Engineer: The target is the bacterial 3-oxoacyl-[acyl-carrier-protein] reductase FabG: MSDEQFQAMLDIHTVVPFRIIRAAAPYMRDAAKQELAEDKEVFRKIVNVSSTSGMMGNAGQANYSAAKLGVVGLTKTLAKEWGQFKINVNAVAFGFVETRLTAAKEQGEKLEIEGKEIELGIPEQMRQMARMLIPLGRPATPEEAAGVIFFLCSPWSNYVHGQVINCTGGMFGGMYF

The starting design is a 77-residue minibinder: MSKIEEKAEEIWEKAKKILKKKGFSEEELKEIKPNFILAVIQFLVQEAANVDEMSEEEKEKFRKLLIKEVKELFENQ

Backbone model:
């Protein structure tokens, strides 16, 4: 793994989330300061995306795992600093989620790249492994992953702060960070 | 409107339809929307930026697009 390959994963999965939050900060904190001066409580939400690879490690993913755990540190630090502004900062650590590419194989979707037809989806062997390792017996759907993000963006999560939520179907059950 | 913003709005509209059926009020949805769009933009950027499949030129172009997306999100809100 080259220095460039290592740095690129840190850039995309740690530095990019930081840049997005920094760009959003004036709009979130300035509004909150005015609301607090008026004795109003208005919650705002930041939800970062982590991974079980960052939380537990995964062989062959040293750069990805480092980057995804880095966002956990950012999450916990910003929660301490921005709680005063009623800005909830949390992360979701995803396990196996069917992406557009992984779900396409079950629907028979194919892509054409440079004149070659490529079949999309999760290999059956990996799907069988998910059934054995995941207590819920399958990967999460994109809708299920979005549901967790939505909850953390809603007023129902106002008292959930500085947390890393495992969205794993019970894989690694009871792991807390 | 950029492709990332358009995709985030598309995802929001689908989510909004489901949430209305679950009894969320318009006021609740208006409060949730900016938080949800911000989270979805972060998710879409990371999903689209598969480092193993992108050249350095593509990565740099993608980084510039990201900064523009965030500015436009808040300038249009």

Where does it sit?

Analyst: Its second and third helices meet a largely hydrophobic target surface running from I12 through I20 to Y27, with the strand around K45 and V49 alongside and a patch at F150. The structures and binding effects here may be plausible, but all are computed, not measured. Each candidate is compared with the template, the best design so far.

Engineer: Take binder substitutions Q42A, Q46I and E58Q. Q42 rests on target I20, Q46 hydrogen-bonds to target H13 and K68, and E58 has no steady partner.

Analyst: The combination is predicted to impair binding. No reliable pose emerges, though shortening one glutamine and removing the other's amide may cost packing and hydrogen bonds.

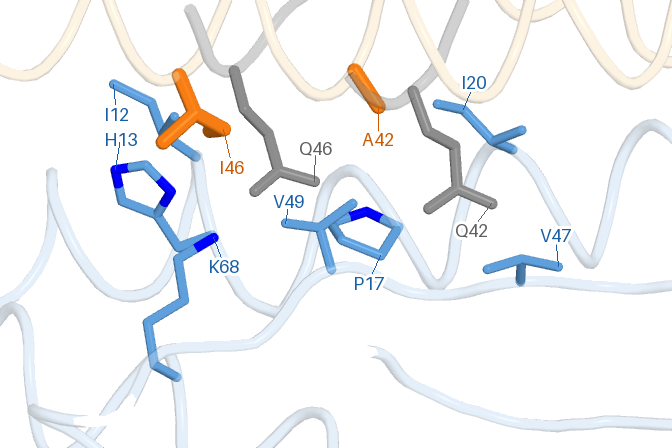
Q46I and Q42A on the template's pose near target H13, I20 and K68, with old side chains gray, new ones orange and target residues blue. Here and below, any dashes link polar atoms that lie close in one sampled model; the text follows the consensus of the predictions, so the two can differ.

Engineer: What about L19F, F36Y and E47W? Binder L19 and F36 lie against target F150, while E47 makes no lasting contact.

Analyst: These are predicted to be harmless, but no more than that. The placement is uncertain, so we can't tell how the new rings fit, and the template stays.

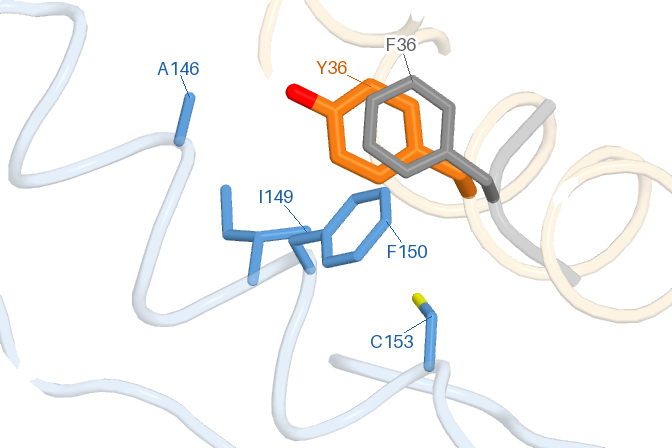
F36Y beside target A146, I149, F150 and C153.

Engineer: And I4A with Q42K? Binder I4 has no regular partner, and Q42 touches target I20.

Analyst: The calculation disfavors this candidate. Its pose is unresolved, but a charged lysine may suit that hydrophobic spot poorly.

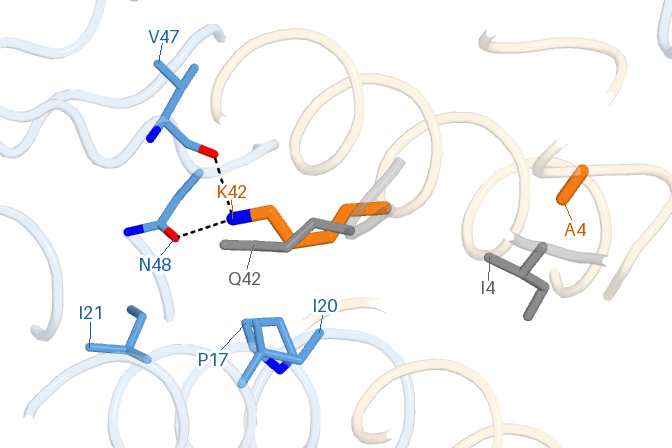
Q42K and I4A, with target P17, I20 and N48.

Engineer: Next come V51L, L66F and F74M. Binder V51 contacts target A8, M9 and I12, L66 meets I20, and F74 covers A24 and Y27.

Analyst: They are predicted to be harmful, with no dependable pose. All three stay hydrophobic, so shape may matter as much as greasiness.

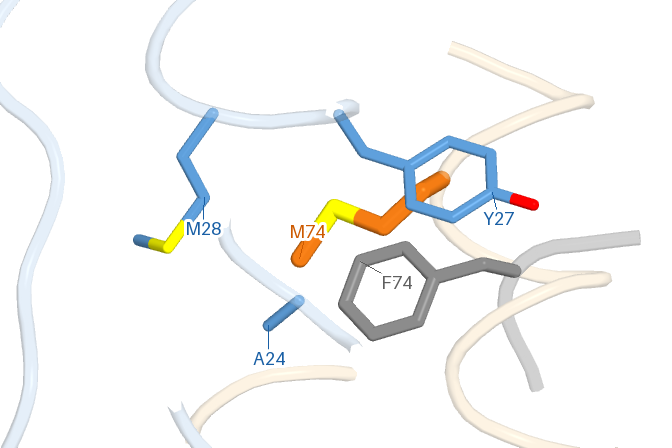
F74M on the template's pose, near target A24, Y27 and M28.

Engineer: How do N35Y, Q42Y and R63K fare? Binder N35 hydrogen-bonds to the backbone of target K45 and C153, Q42 meets I20, and R63 forms a salt bridge with D11.

Analyst: Binding is predicted to suffer. The model can't place this candidate firmly; perhaps tyrosines are too bulky to replace amides beside the target strand.

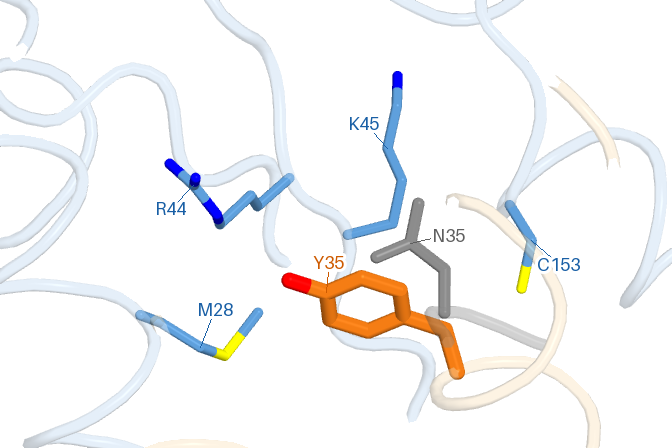
N35Y on the template's pose, near target R44, K45 and C153.

Engineer: Suppose we use Q42W and V51F, where the binder touches target I20 and the A8, M9 and I12 patch, respectively.

Analyst: This pair is disfavored by the calculation. Two large rings could crowd the interface, though without a trustworthy pose that is conjecture.

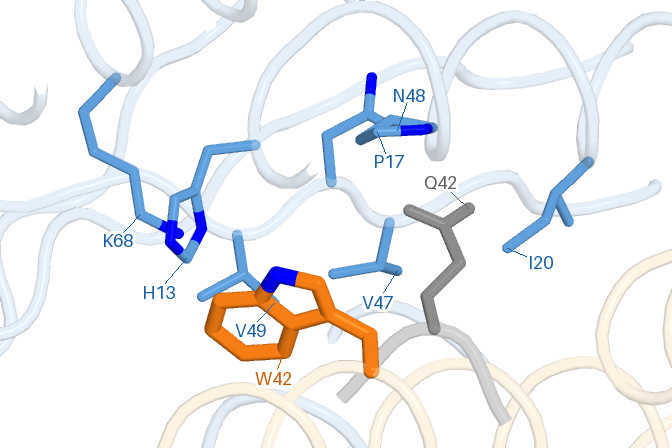
Q42W on the template's pose, among target P17, I20 and V49.

Engineer: Then F36M and L38Q? Binder F36 leans on target F150, and L38 on I20.

Analyst: The prediction is impaired binding, with no settled pose. Losing a ring and making a leucine polar may weaken both hydrophobic contacts.

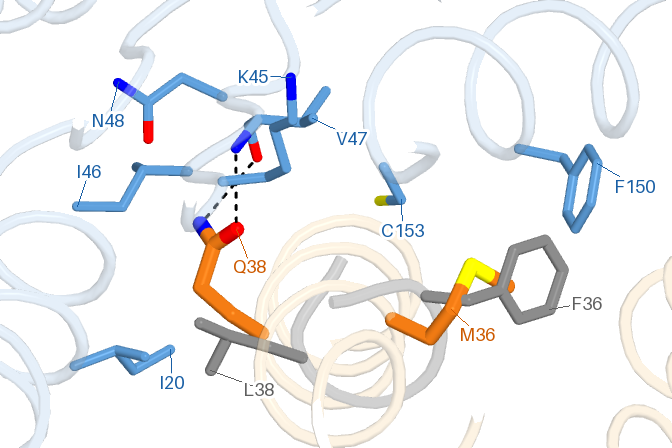
L38Q and F36M near target I20, K45 and F150.

Engineer: Consider F36N and R63Y. Binder F36 contacts target F150, and R63 pairs with D11 while sitting near the like-charged R19.

Analyst: Together they are predicted to be harmful, so the starting design remains the template. The pose is uncertain, but asparagine seems a poor partner for an aromatic patch.

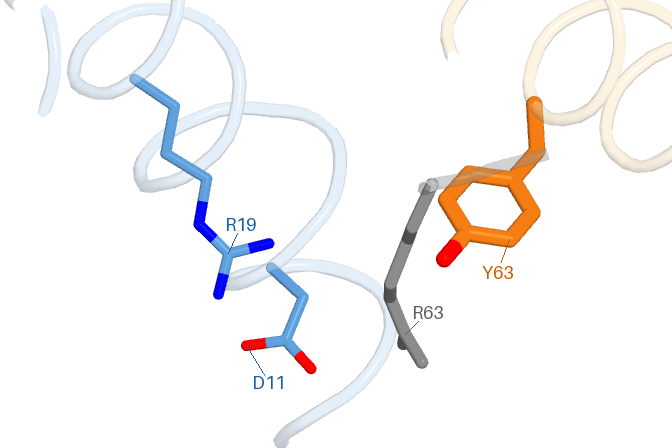
R63Y on the template's pose, beside target D11 and R19.

Engineer: What of A48I and K59R? Binder A48 has no steady contact, and K59 only grazes target A8.

Analyst: This candidate is predicted to improve binding greatly and becomes the template. Binder R59 lies against target A8 and I12 and forms a salt bridge with D11, while I48 just brushes I12 and H13. Elsewhere, binder Q42 gains target P17 and a hydrogen bond to N48, and binder V45 reaches target V16. Arginine's longer reach and broad charged tip may anchor the third helix, although neither substitution appears alone.

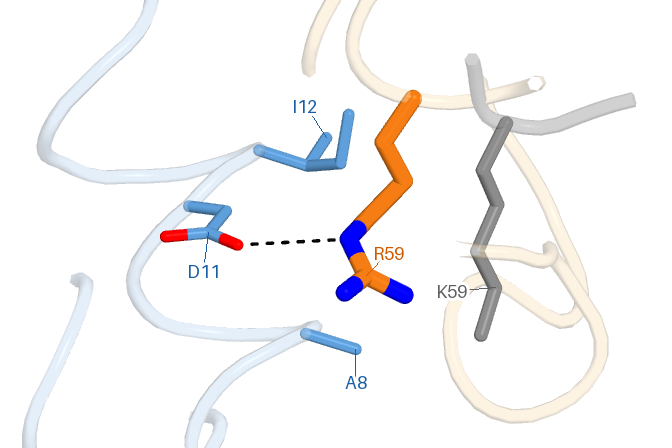
K59R with target A8, D11 and I12.

Engineer: On that template, how about N35D and Q46S? Binder N35 bonds to the backbone of target K45 and C153, and Q46 now rests on V49.

Analyst: They are predicted to impair binding severely, and the pose becomes unreliable. Aspartate can't donate hydrogen bonds as asparagine does, and serine may be too short to reach the target.

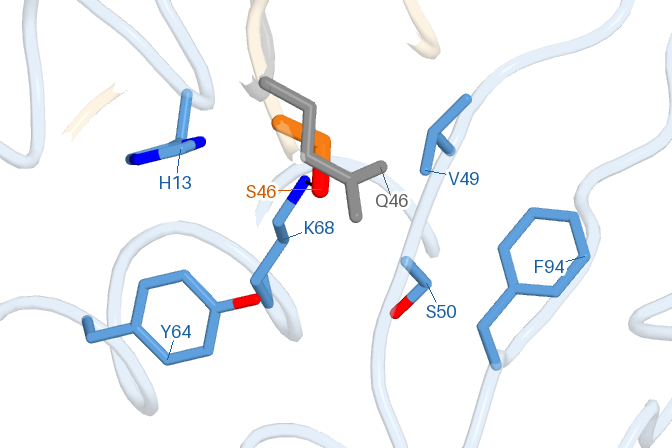
Q46S near target H13, V49 and K68.

Engineer: Now F36Y, L38A and K71R. Binder F36 sits on target F150, L38 lightly touches the area around I20, and K71 skims Y27.

Analyst: The calculation strongly disfavors them and finds no clear pose. F36Y also appears in the earlier neutral candidate, though on another template, so I can't single it out.

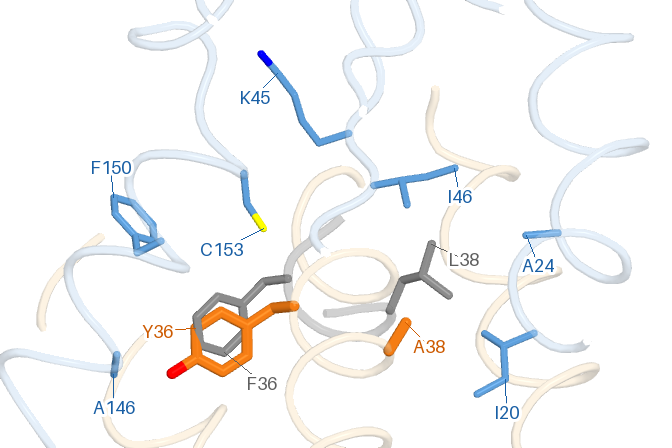
F36Y and L38A on the template's pose, near target I20, A146 and F150.

Engineer: And F36S, D52T and R59V? Binder F36 meets target F150, D52 grazes Q5, A8 and M9, and R59 holds A8, D11 and I12.

Analyst: This set is predicted to be very harmful. No convincing pose remains, plausibly because it removes both an aromatic contact and a salt bridge.

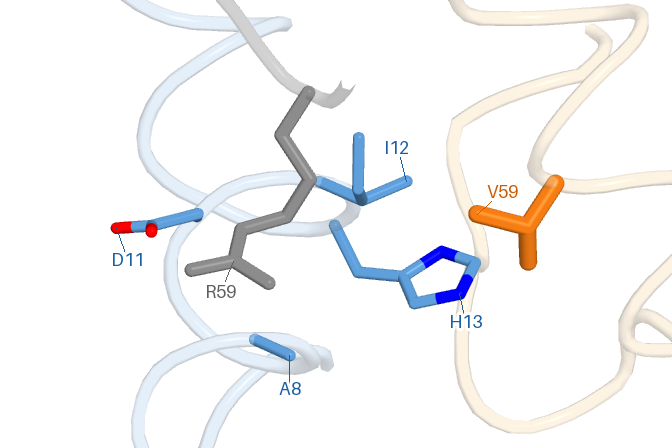
R59V on the template's pose, beside target A8, D11 and I12.

Engineer: Take N35D, Q42S and D52S. Binder N35 bonds to the target backbone, Q42 contacts target P17, I20 and N48, and D52 brushes the area around A8.

Analyst: Predicted binding falls sharply, with no firm placement. Changing both amides may undo the hydrogen bonds along the target strand.

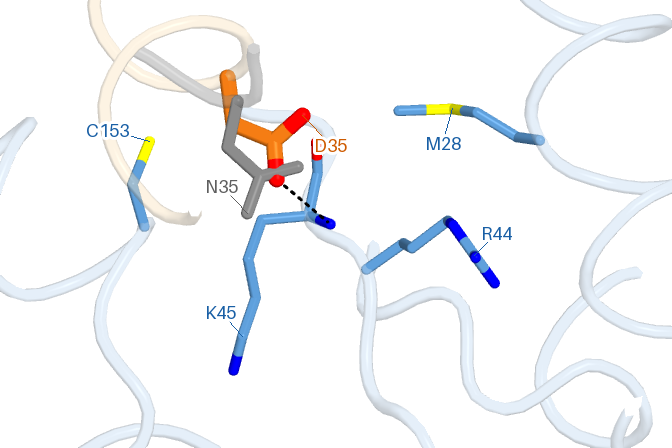
N35D near target R44, K45 and C153.

Engineer: What happens with N35Q and V51L? Binder N35 meets target K45 and C153, and V51 covers A8, M9 and I12.

Analyst: The pair is heavily disfavored by the calculation. The binder adopts a different pose, with its Q35 hydrogen-bonding to target H13 and its L51 against target F150, C153 and S154. Leucine may fit valine's site badly, as in the earlier V51L candidate, but it never comes alone.

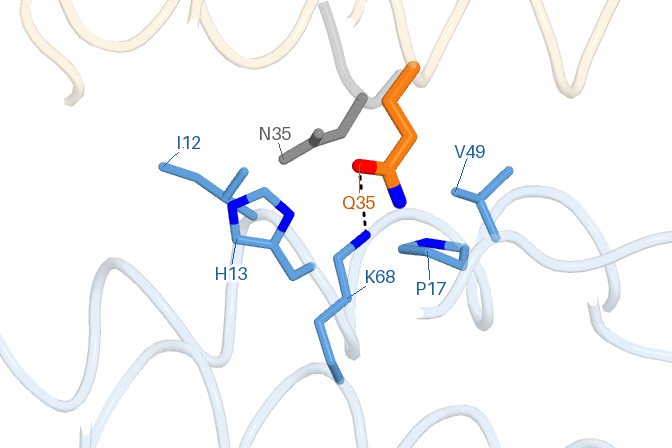
N35Q near target H13, P17 and V49, with the old binder overlaid on the new pose.

Engineer: And N35Q with R63F? Binder N35 has those same partners, while R63 pairs with target D11 and lies against V16 and the positive R19.

Analyst: This is predicted to be helpful, and both substitutions enter the template. Binder Q35 keeps the backbone bond to target K45 but loses C153. Binder F63 spreads over target D11, V15, V16 and R19, and Q42 gains a bond to the target's V49 backbone, though a few contacts lapse elsewhere. Hydrophobic coverage and relief of charge repulsion may outweigh the lost salt bridge. Yet the R63Y candidate loses, with different company and template, so a ring here is no guarantee.

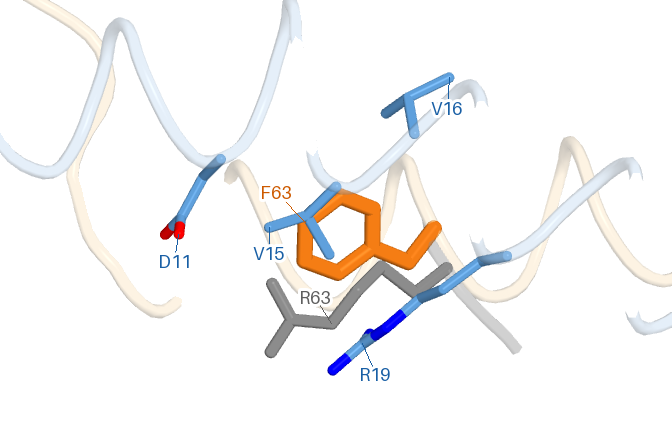
R63F with target D11, V15, V16 and R19.

Engineer: Next are V45F and I48F. Binder V45 touches target I12 and V16, and I48 now touches I118.

Analyst: They are predicted to impair binding. Binder F45 keeps target I12 but loses V16, and F48 moves to target V97, T99 and L101. Binder F24 also leaves target F150, suggesting that the larger rings shift the binder's seating.

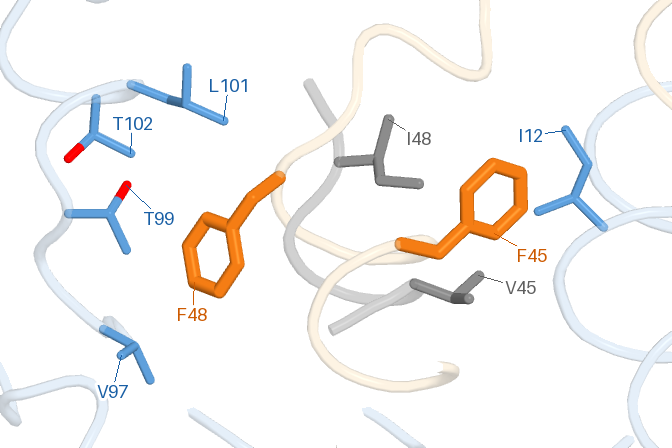
I48F and V45F near target I12, V97, T99 and L101, with the old binder overlaid on the new pose.

Engineer: How about E53Q and F62M? Binder E53 skims target K116, and F62 lies on I12, V16 and I113.

Analyst: The calculation disfavors this candidate. Binder Q53 still skims target K116, M62 only brushes target I12 and E114, and binder V45 loses target V16. Thinner packing or the lost negative charge could contribute, but the contacts don't settle it.

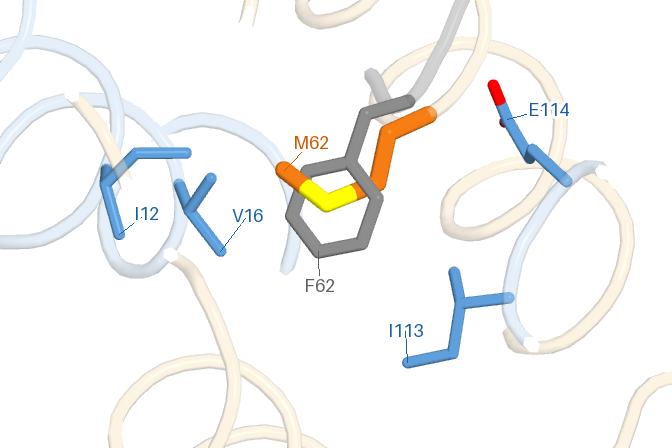
F62M near target I12, V16, I113 and E114.

Engineer: Consider L19A, Q46M and F62L. Binder L19 touches target F150, Q46 now hydrogen-bonds to K68, and F62 has the contacts just described.

Analyst: The trio is predicted to improve binding and is carried forward. Binder M46 trades the hydrogen bond for packing against target H13, P17 and V49. Binder A19 still touches target F150, now joined by binder W12, while L62 hardly reaches target I12. Since a smaller residue at 62 is tolerated here, losing that ring can't by itself explain the previous outcome. Flexible methionine may suit this largely nonpolar pocket, though the credit can't be divided.

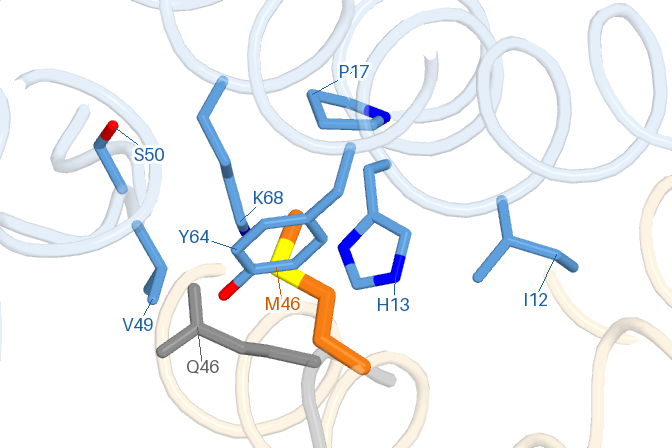
Q46M among target H13, P17, V49 and K68.

Engineer: Which design is best overall?

Analyst: That last candidate, which carries L19A, N35Q, Q46M, A48I, K59R, F62L and R63F. It has a confident modelled interface and is predicted to bind far better than the start.

Its sequence is: MSKIEEKAEEIWEKAKKIAKKKGFSEEELKEIKPQFILAVIQFLVMEIANVDEMSEEEREKLFKLLIKEVKELFENQ

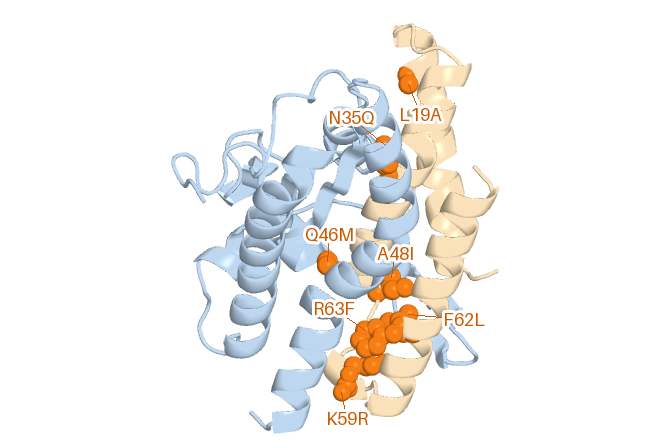
The final complex, with the target pale blue, the binder pale orange and side chains that differ from the start as orange spheres.

Engineer: So what does this target want from a binder?

Analyst: The predictions favor hydrophobic packing held in register by a few polar contacts. On the binder, amides at 35 and 42 hydrogen-bond to the target strand from K45 to V49. Binder F36 covers the target's F150 patch, M46 sits between target H13, P17 and V49, and I48 reaches target L101, L111 and I113. Along the target's I12 helix, the favored binder residues are a compact valine at 51, arginine at 59 to pair with target D11, and phenylalanine at 63 over target V15 and V16.

The predictions argue against replacing binder Q42, putting aspartate at 35, making 36 small and polar, or enlarging 45, 48 and 51 beyond their final side chains. Because the substitutions come in groups, these are tendencies rather than separate effects.